Designing a nanobody against a bacterial DUF7768 protein

The target is a bacterial protein containing a DUF7768 domain. The site is a largely hydrophobic patch formed by its C-terminal strand, a nearby strand, and the surrounding helices and loops.

Target sequence: MSVWHRGGAAGFIPAARKENKLAYICSPYRGNAYKRIRNIAYARHITRVALELGYTPIATHLYLPQILNDDIPAQRRRGLKAGKDILNTCGTIIIGAKYGISEGMASEIEAATGKDTIIII

Starting nanobody: EVQLVESGGGLVQPGGSLRLSCAASGFTDDNYVIAWFRQAPGKEREGVSGILVAGGLTYYADSVKGRFTISSDNAKNTVYLQMNSLRPEDTAVYYCARDAGTIVRAGNSRSYAYWGKGTLVTVSS

Computed backbone of the complex, before any changes:
């Protein structure tokens, strides 16, 4: 079901709609087979929490690695660029810190300077 | 019992520097967020900076980026805010705060359950 409204000057203006609700999900991905399964489950958990908080989450590491092989350098670079482009459109970064801050996460967090930041411990 | 004690406030001229300290005690957790907030007279309290003590993740308000640096000394359970290039608009009571649990919204005072009593910083000629 799609719920959207068009209004004139006095149209629909909910307070929550004035803010950019896109939230980039920053959590670990890489590791051995065990860590990858754990990290995917954690990313799904963080994404659910973001939905419950009223954000529209974007977790690129939940889908881009299904399309690009992260073990091939050129494909990893392309995936990282795509993630950064999406991050740049988000008003919020949500950082899942339970398993630490990886080098890739640190790079994303640096690129997110100025955005609203949520840390999930 | 959880306590946060700020120190290091004072009077400083524009362009000067101060280092604030937040000594934390009574915490048993290995990982938590400590943040600095400030409140100028007649203004709402605003977030300044924060740090996730294990992992070194930091954040800064736009108004202080490049001038303020947050750091932690985990052996002393102390978080520092180095404030450089101070301006009159930095005048405020500065509070340190510790997260309320699993979710921390940077700059949102409602994410924090434990608060110090504050230390006054005055930047004036």
């Amino acid at each position: 079901m799609s719920v959207w409204h068009r209004g004139g000057a006095a149209g629909f203006i909910p307070a929550a709609r004035k803010e950019n609700k896109l939230a980039y999900i920053c959590s670990p991905y890489r590791g051995n087979a065990y860590k990858r399964i754990r990290n995917i489950a954690y990313a799904r958990h963080i994404t659910r929490v973001a939905l419950e908080l009223g954000y529209t989450p974007i977790a690129t590491h939940l889908y881009l690695p299904q399309i690009l092989n992260d073990d091939i350098p050129a494909q990893r670079r392309r995936g990282l660029k795509a993630g950064k482009d999406i991050l740049n459109t988000c008003g919020t970064i949500i950082i899942g810190a339970k398993y630490g801050i990886s080098e890739g996460m640190a790079s994303e967090i640096e690129a997110a300077t100025g955005k609203d930041t949520i840390i999930i411990i | 019992e959880v306590q946060l004690v700020e120190s290091g406030g004072g009077l400083v001229q524009p362009g000067g520097s101060l280092r604030l300290s937040c000594a934390a005690s009574g915490f048993t957790d290995d990982n938590y967020v400590i943040a600095w907030f400030r409140q100028a007279p007649g203004k709402e309290r605003e977030g300044v900076s924060g740090i996730l003590v294990a992992g070194g993740l930091t954040y800064y308000a736009d108004s202080v980026k490049g001038r303020f640096t947050i750091s932690s000394d985990n052996a002393k359970n102390t978080v520092y805010l180095q404030m450089n290039s101070l301006r009159p608009e930095d005048t405020a009571v500065y509070y340190c705060a510790r997260d309320a649990g699993t979710i921390v919204r940077a700059g949102n005072s409602r994410s924090y359950a434990y608060w110090g009593k504050g230390t006054l910083v005055t930047v004036s000629s």

Numbering is sequential along each chain and follows no antibody scheme. Every structure and effect on binding here is computed, not measured.

At the start, the nanobody's CDR3 runs alongside the C-terminal strand, with T102, V104 and A106 making backbone hydrogen bonds to target I121, I119 and T117, respectively. Each variant mutates the nanobody and is compared with the best design so far.

1. Q: In CDR3, I103 rests on target L53, while R105 hydrogen-bonds to target Y55 and lies against target I118. What do I103N and R105L do?

A: The variant ranks far worse and cannot be placed reliably on the target. Removing a hydrophobic contact, a hydrogen-bond donor or both may be responsible.

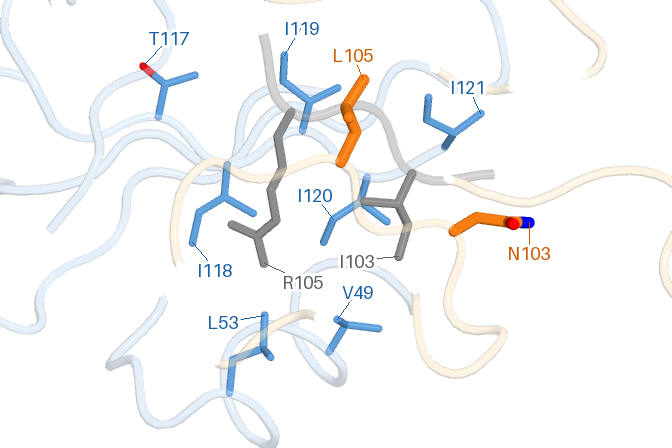
R105L and I103N near target L53 and I118, with old side chains gray, new ones orange and target residues blue. These views use one predicted model apiece and draw its polar contacts as dashes; the text counts only contacts that most of the models share.

2. Q: L57 in CDR2 nestles among target I95, I109 and I119, and G101 in CDR3 grazes target I121. How do L57P and G101F fare?

A: Predicted binding is reduced, and no dependable pose emerges. Proline has less reach than leucine, and losing glycine restricts the backbone, so either could disturb the fit.

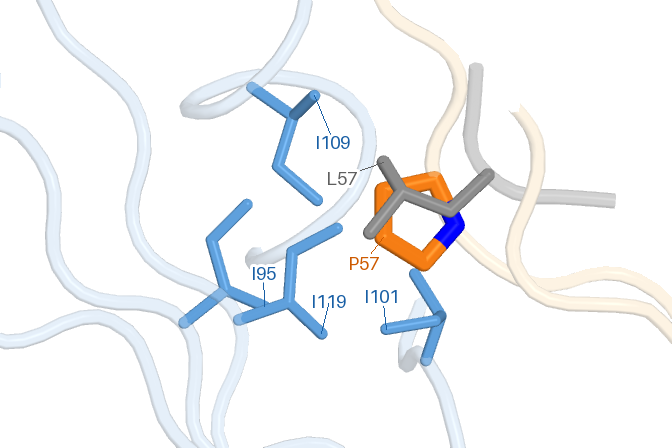
L57P with target I95, I101, I109 and I119.

3. Q: Y32 in CDR1 brushes target I121, and V104 pairs with the backbone of target I119. What follows from Y32L and V104W?

A: This variant comes out behind in the prediction, its placement uncertain. Valine favors an extended backbone, and bulky tryptophan may suit the pairing less well, though it is not tested alone.

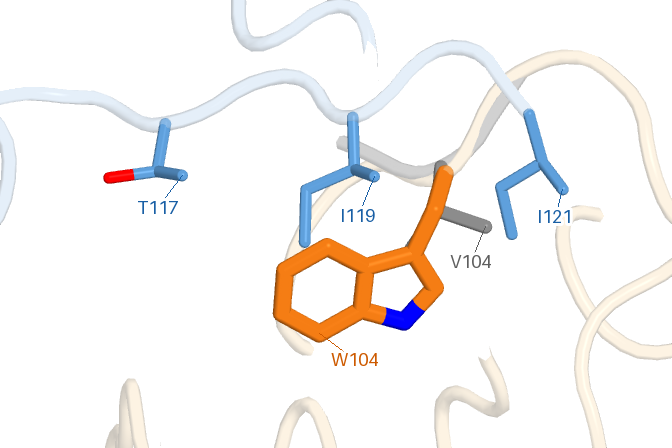
V104W beside target T117, I119 and I121.

4. Q: Binder residues 103 to 106 meet target L53, Y55 and the strand from T117 to I119. What if they become I103F, V104Y, R105Y and A106N?

A: The combination ranks worse and yields no trustworthy contacts. Adjacent aromatic rings might crowd the strand, but no single mutation can be blamed.

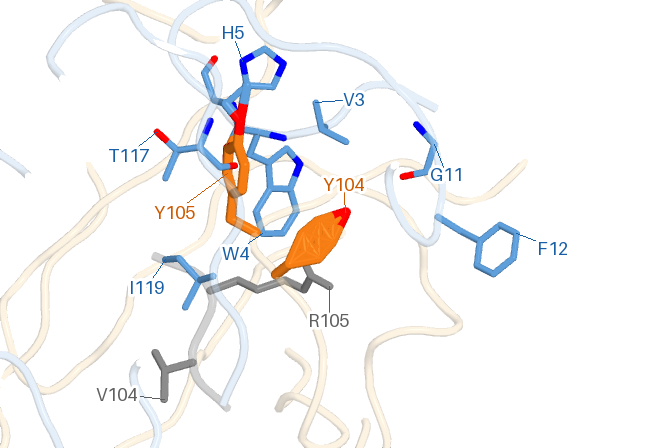
R105Y and V104Y with target W4, F12, T117 and I119.

5. Q: Y32 lies at the fringe of target I121, and I103 sits on target L53. What happens with Y32S and I103N?

A: Predicted binding is essentially unchanged, so the starting design stays. S32 still skims target I121, N103 leans on target I118, and binder T102 loses its backbone hydrogen bond. This tolerance suggests that the setback in variant 1 involves R105L, alone or in combination.

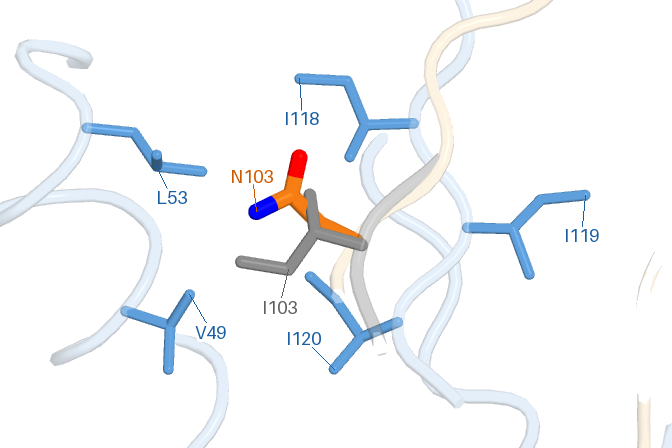
I103N among target V49, L53 and I118.

6. Q: V104 bonds to the backbone of target I119, and R105 reaches target Y55 and I118. How does V104Y with R105L compare?

A: Predicted affinity falls, leaving the pose unresolved. An aromatic residue at 104 and leucine at 105 both appear in earlier losses, so either may contribute.

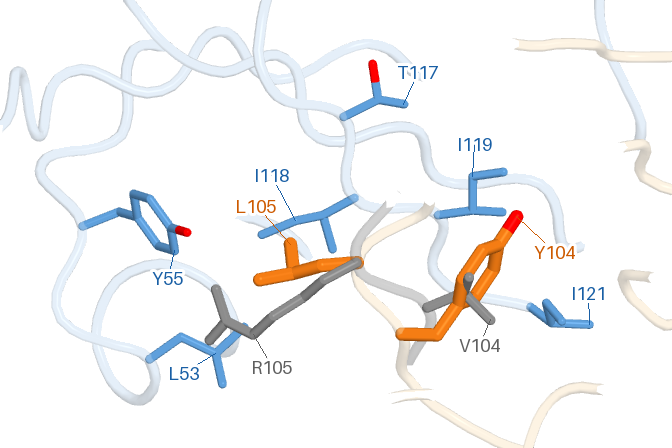
V104Y and R105L near target Y55, I118 and I119.

7. Q: N31 in CDR1 just reaches target I121, while L57 contacts target I95, I109 and I119. What is the effect of N31W and L57E?

A: They are predicted to diminish binding sharply, with no credible pose. A charged glutamate among isoleucines is a likely cost, since it gives up water without gaining a polar partner. The tryptophan may also play a part.

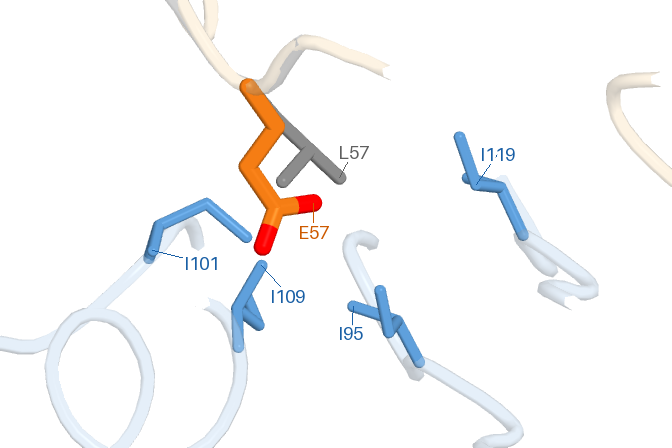
L57E with target I95, I101, I109 and I119.

8. Q: V33 in CDR1 lightly touches target I119 and I121, and G101 grazes the latter. I103 meets target L53, and R105 meets target Y55 and I118. What comes of V33I, G101T, I103G and R105T?

A: The variant ranks worse and its contacts are uncertain. Removing one glycine and adding another may change the shape CDR3 prefers, while threonine lacks arginine's reach.

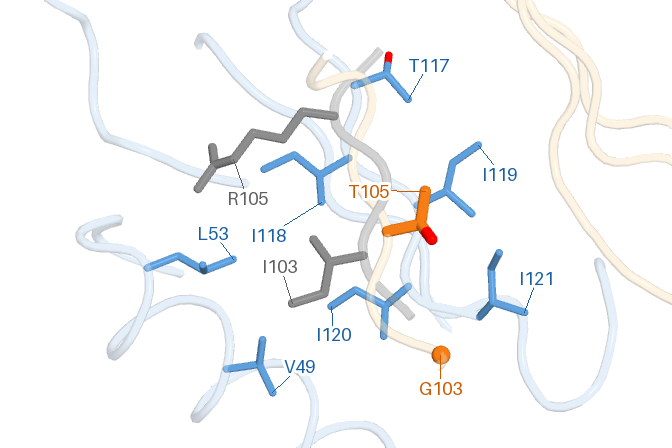
R105T and I103G near target V49, L53 and I118.

9. Q: N31 and Y32 make only glancing contact with target I121. Do the charges of N31D and Y32K matter?

A: The ranking is about the same, and neither is kept. D31 retains the faint contact, while K32 has no lasting one. These positions are probably exposed enough to accept charge.

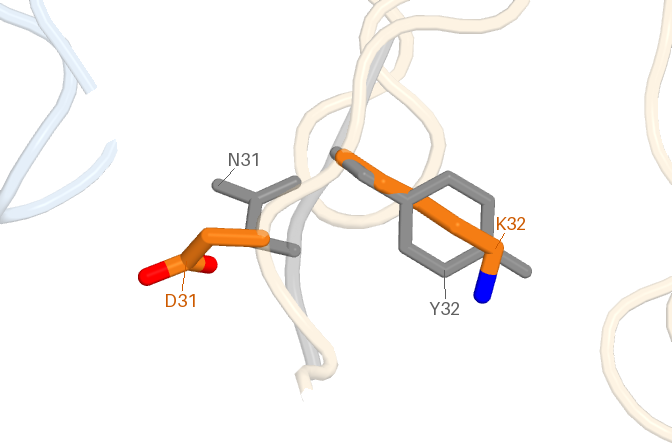
N31D and Y32K on the nanobody.

10. Q: T102 and V104 pair with the backbone of target I121 and I119. What do T102Y and V104D bring?

A: Predicted binding holds about level, and the starting design remains the best so far. The pairing slips by one residue, so binder G101 and I103 take over those bonds. Y102 lies on target I120, and D104 only skims target T117 and I118. The new contacts may offset those lost from binder L57, I103 and R105 to target I119, L53 and Y55, respectively.

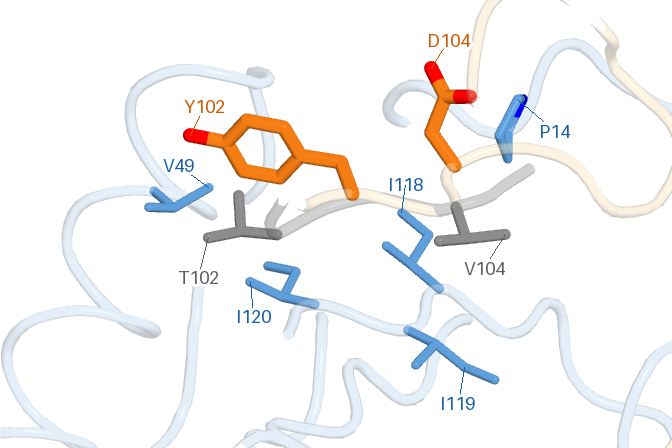
T102Y and V104D with target I118, I119 and I120.

11. Q: V33 brushes target I119 and I121, and G55 in CDR2 has no stable contact. R105 meets target Y55 and I118, and A106 bonds to and rests on target T117. How do V33I, G55T, R105Y and A106Q fare?

A: Predicted binding is improved, and all four are carried forward. In a shifted pose, I33 presses on target I119 and I121, T55 reaches target G100 and I101, and Q106 adds target I119 to the existing contacts. Y105 keeps target I118 but not the bond to target Y55. Binder N31 closes on target I121, while binder L57 leaves target I119. Broader coverage of the hydrophobic patch plausibly explains the joint gain.

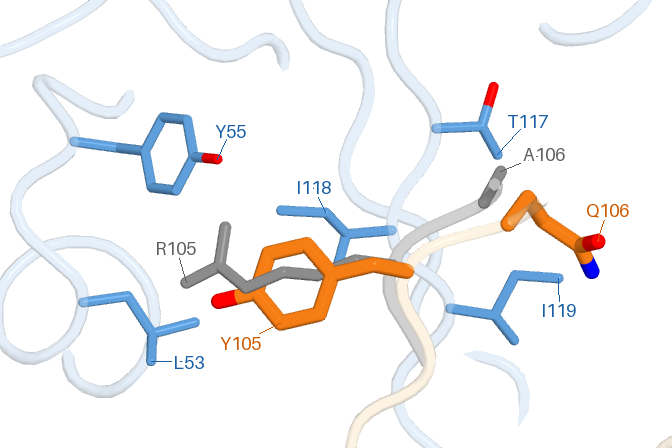
R105Y and A106Q beside target Y55, T117, I118 and I119.

12. Q: Q106 lies against target T117 and I119, with a backbone bond to the former, while A113 in CDR3 has no regular partner. What about Q106V and A113G?

A: The variant ranks far better and becomes the best design so far. V106 preserves those interactions and adds target W4. As the pose adjusts, binder L52 and T102 replace N31 and I33 against target I121. Nonpolar, strand-favoring valine probably suits this spot, although G113, still without steady contact, could help by reshaping the loop.

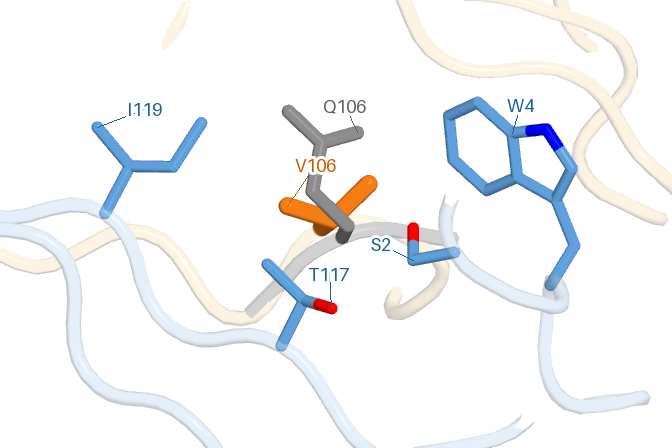
Q106V with target S2, W4, T117 and I119.

13. Q: I33 now sits on target I119, and D99 in CDR3 on target I121. What do I33V and D99F change?

A: Predicted affinity falls steeply. F99 still contacts target I121, but V33 merely grazes it and loses target I119. The pose moves, parting binder T55 from target G100 and loosening binder T102 against target I121, while binder K65 and V104 settle on target T113 and I119. The shorter valine may leave a gap, or the large ring may displace its neighbors.

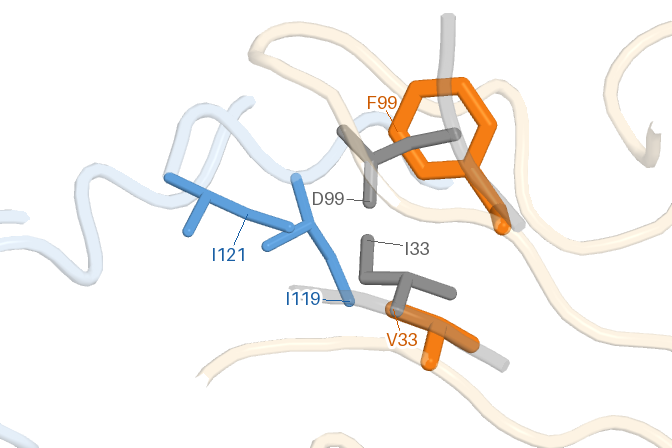
I33V and D99F beside target I119 and I121.

14. Q: N31 skims target A97 and I121, L57 contacts target I101 and I109, and V106 meets target W4, T117 and I119. R110 in CDR3 has no consistent contact. What results from N31Y, L57M, V106N and R110N?

A: This variant comes out far behind in the prediction, without a reliable pose. Polar asparagine is a weaker strand former than valine, making position 106 a suspect, though the other mutations may contribute.

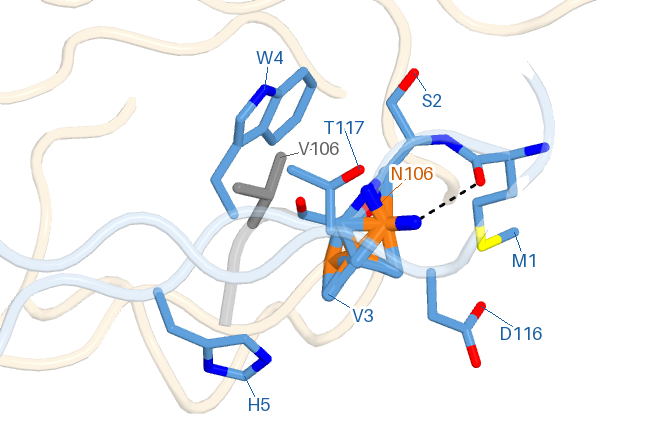
V106N near target W4, D116 and T117.

15. Q: T102 rests on target I121 and bonds to its backbone, while G107 in CDR3 brushes target W4. How do T102S and G107F compare?

A: Predicted affinity rises, and both are kept. S102 retains only the backbone bond, and F107 finds no steady partner. With a shift in pose, binder I33 regains target I121 and binder T55 loses target G100. These contacts do not clearly explain the gain.

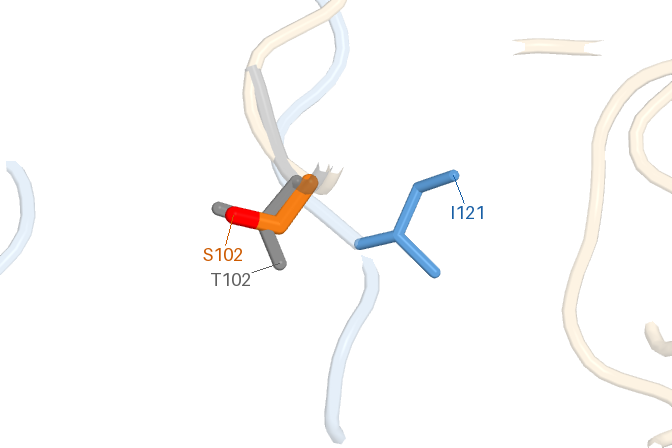
T102S beside target I121.

Variant 15 is the best overall. It carries V33I, G55T, T102S, R105Y, A106V, G107F and A113G, ranks far better than the start, and has a confidently predicted interface.

Final nanobody: EVQLVESGGGLVQPGGSLRLSCAASGFTDDNYIIAWFRQAPGKEREGVSGILVATGLTYYADSVKGRFTISSDNAKNTVYLQMNSLRPEDTAVYYCARDAGSIVYVFNSRSYGYWGKGTLVTVSS

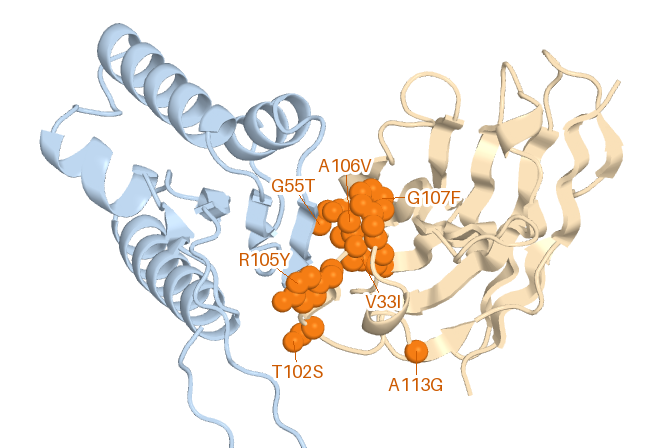
The final complex, with the target pale blue, the nanobody pale orange and side chains that differ from the start as orange spheres.

The predictions favor a CDR3 that pairs with the target's C-terminal strand, through backbone bonds from binder S102, V104 and V106 to target I121, I119 and T117. Compact side chains suit these positions, with tyrosine at 105 lying on target I118. Around this pairing, they favor mostly hydrophobic cover for the target's isoleucines. In the final model, binder N31, I33 and L52 surround target I121, binder I33 and Y59 cover target I119, and binder T55 meets target I101. Binder L57 fits among target I95, I101, I109 and I119.

The predictions argue against proline or glutamate at binder position 57, aromatics at 104, leucine at 105, asparagine at 106, and I33V combined with D99F. All of these are tried alongside other mutations, so their individual effects remain inferences.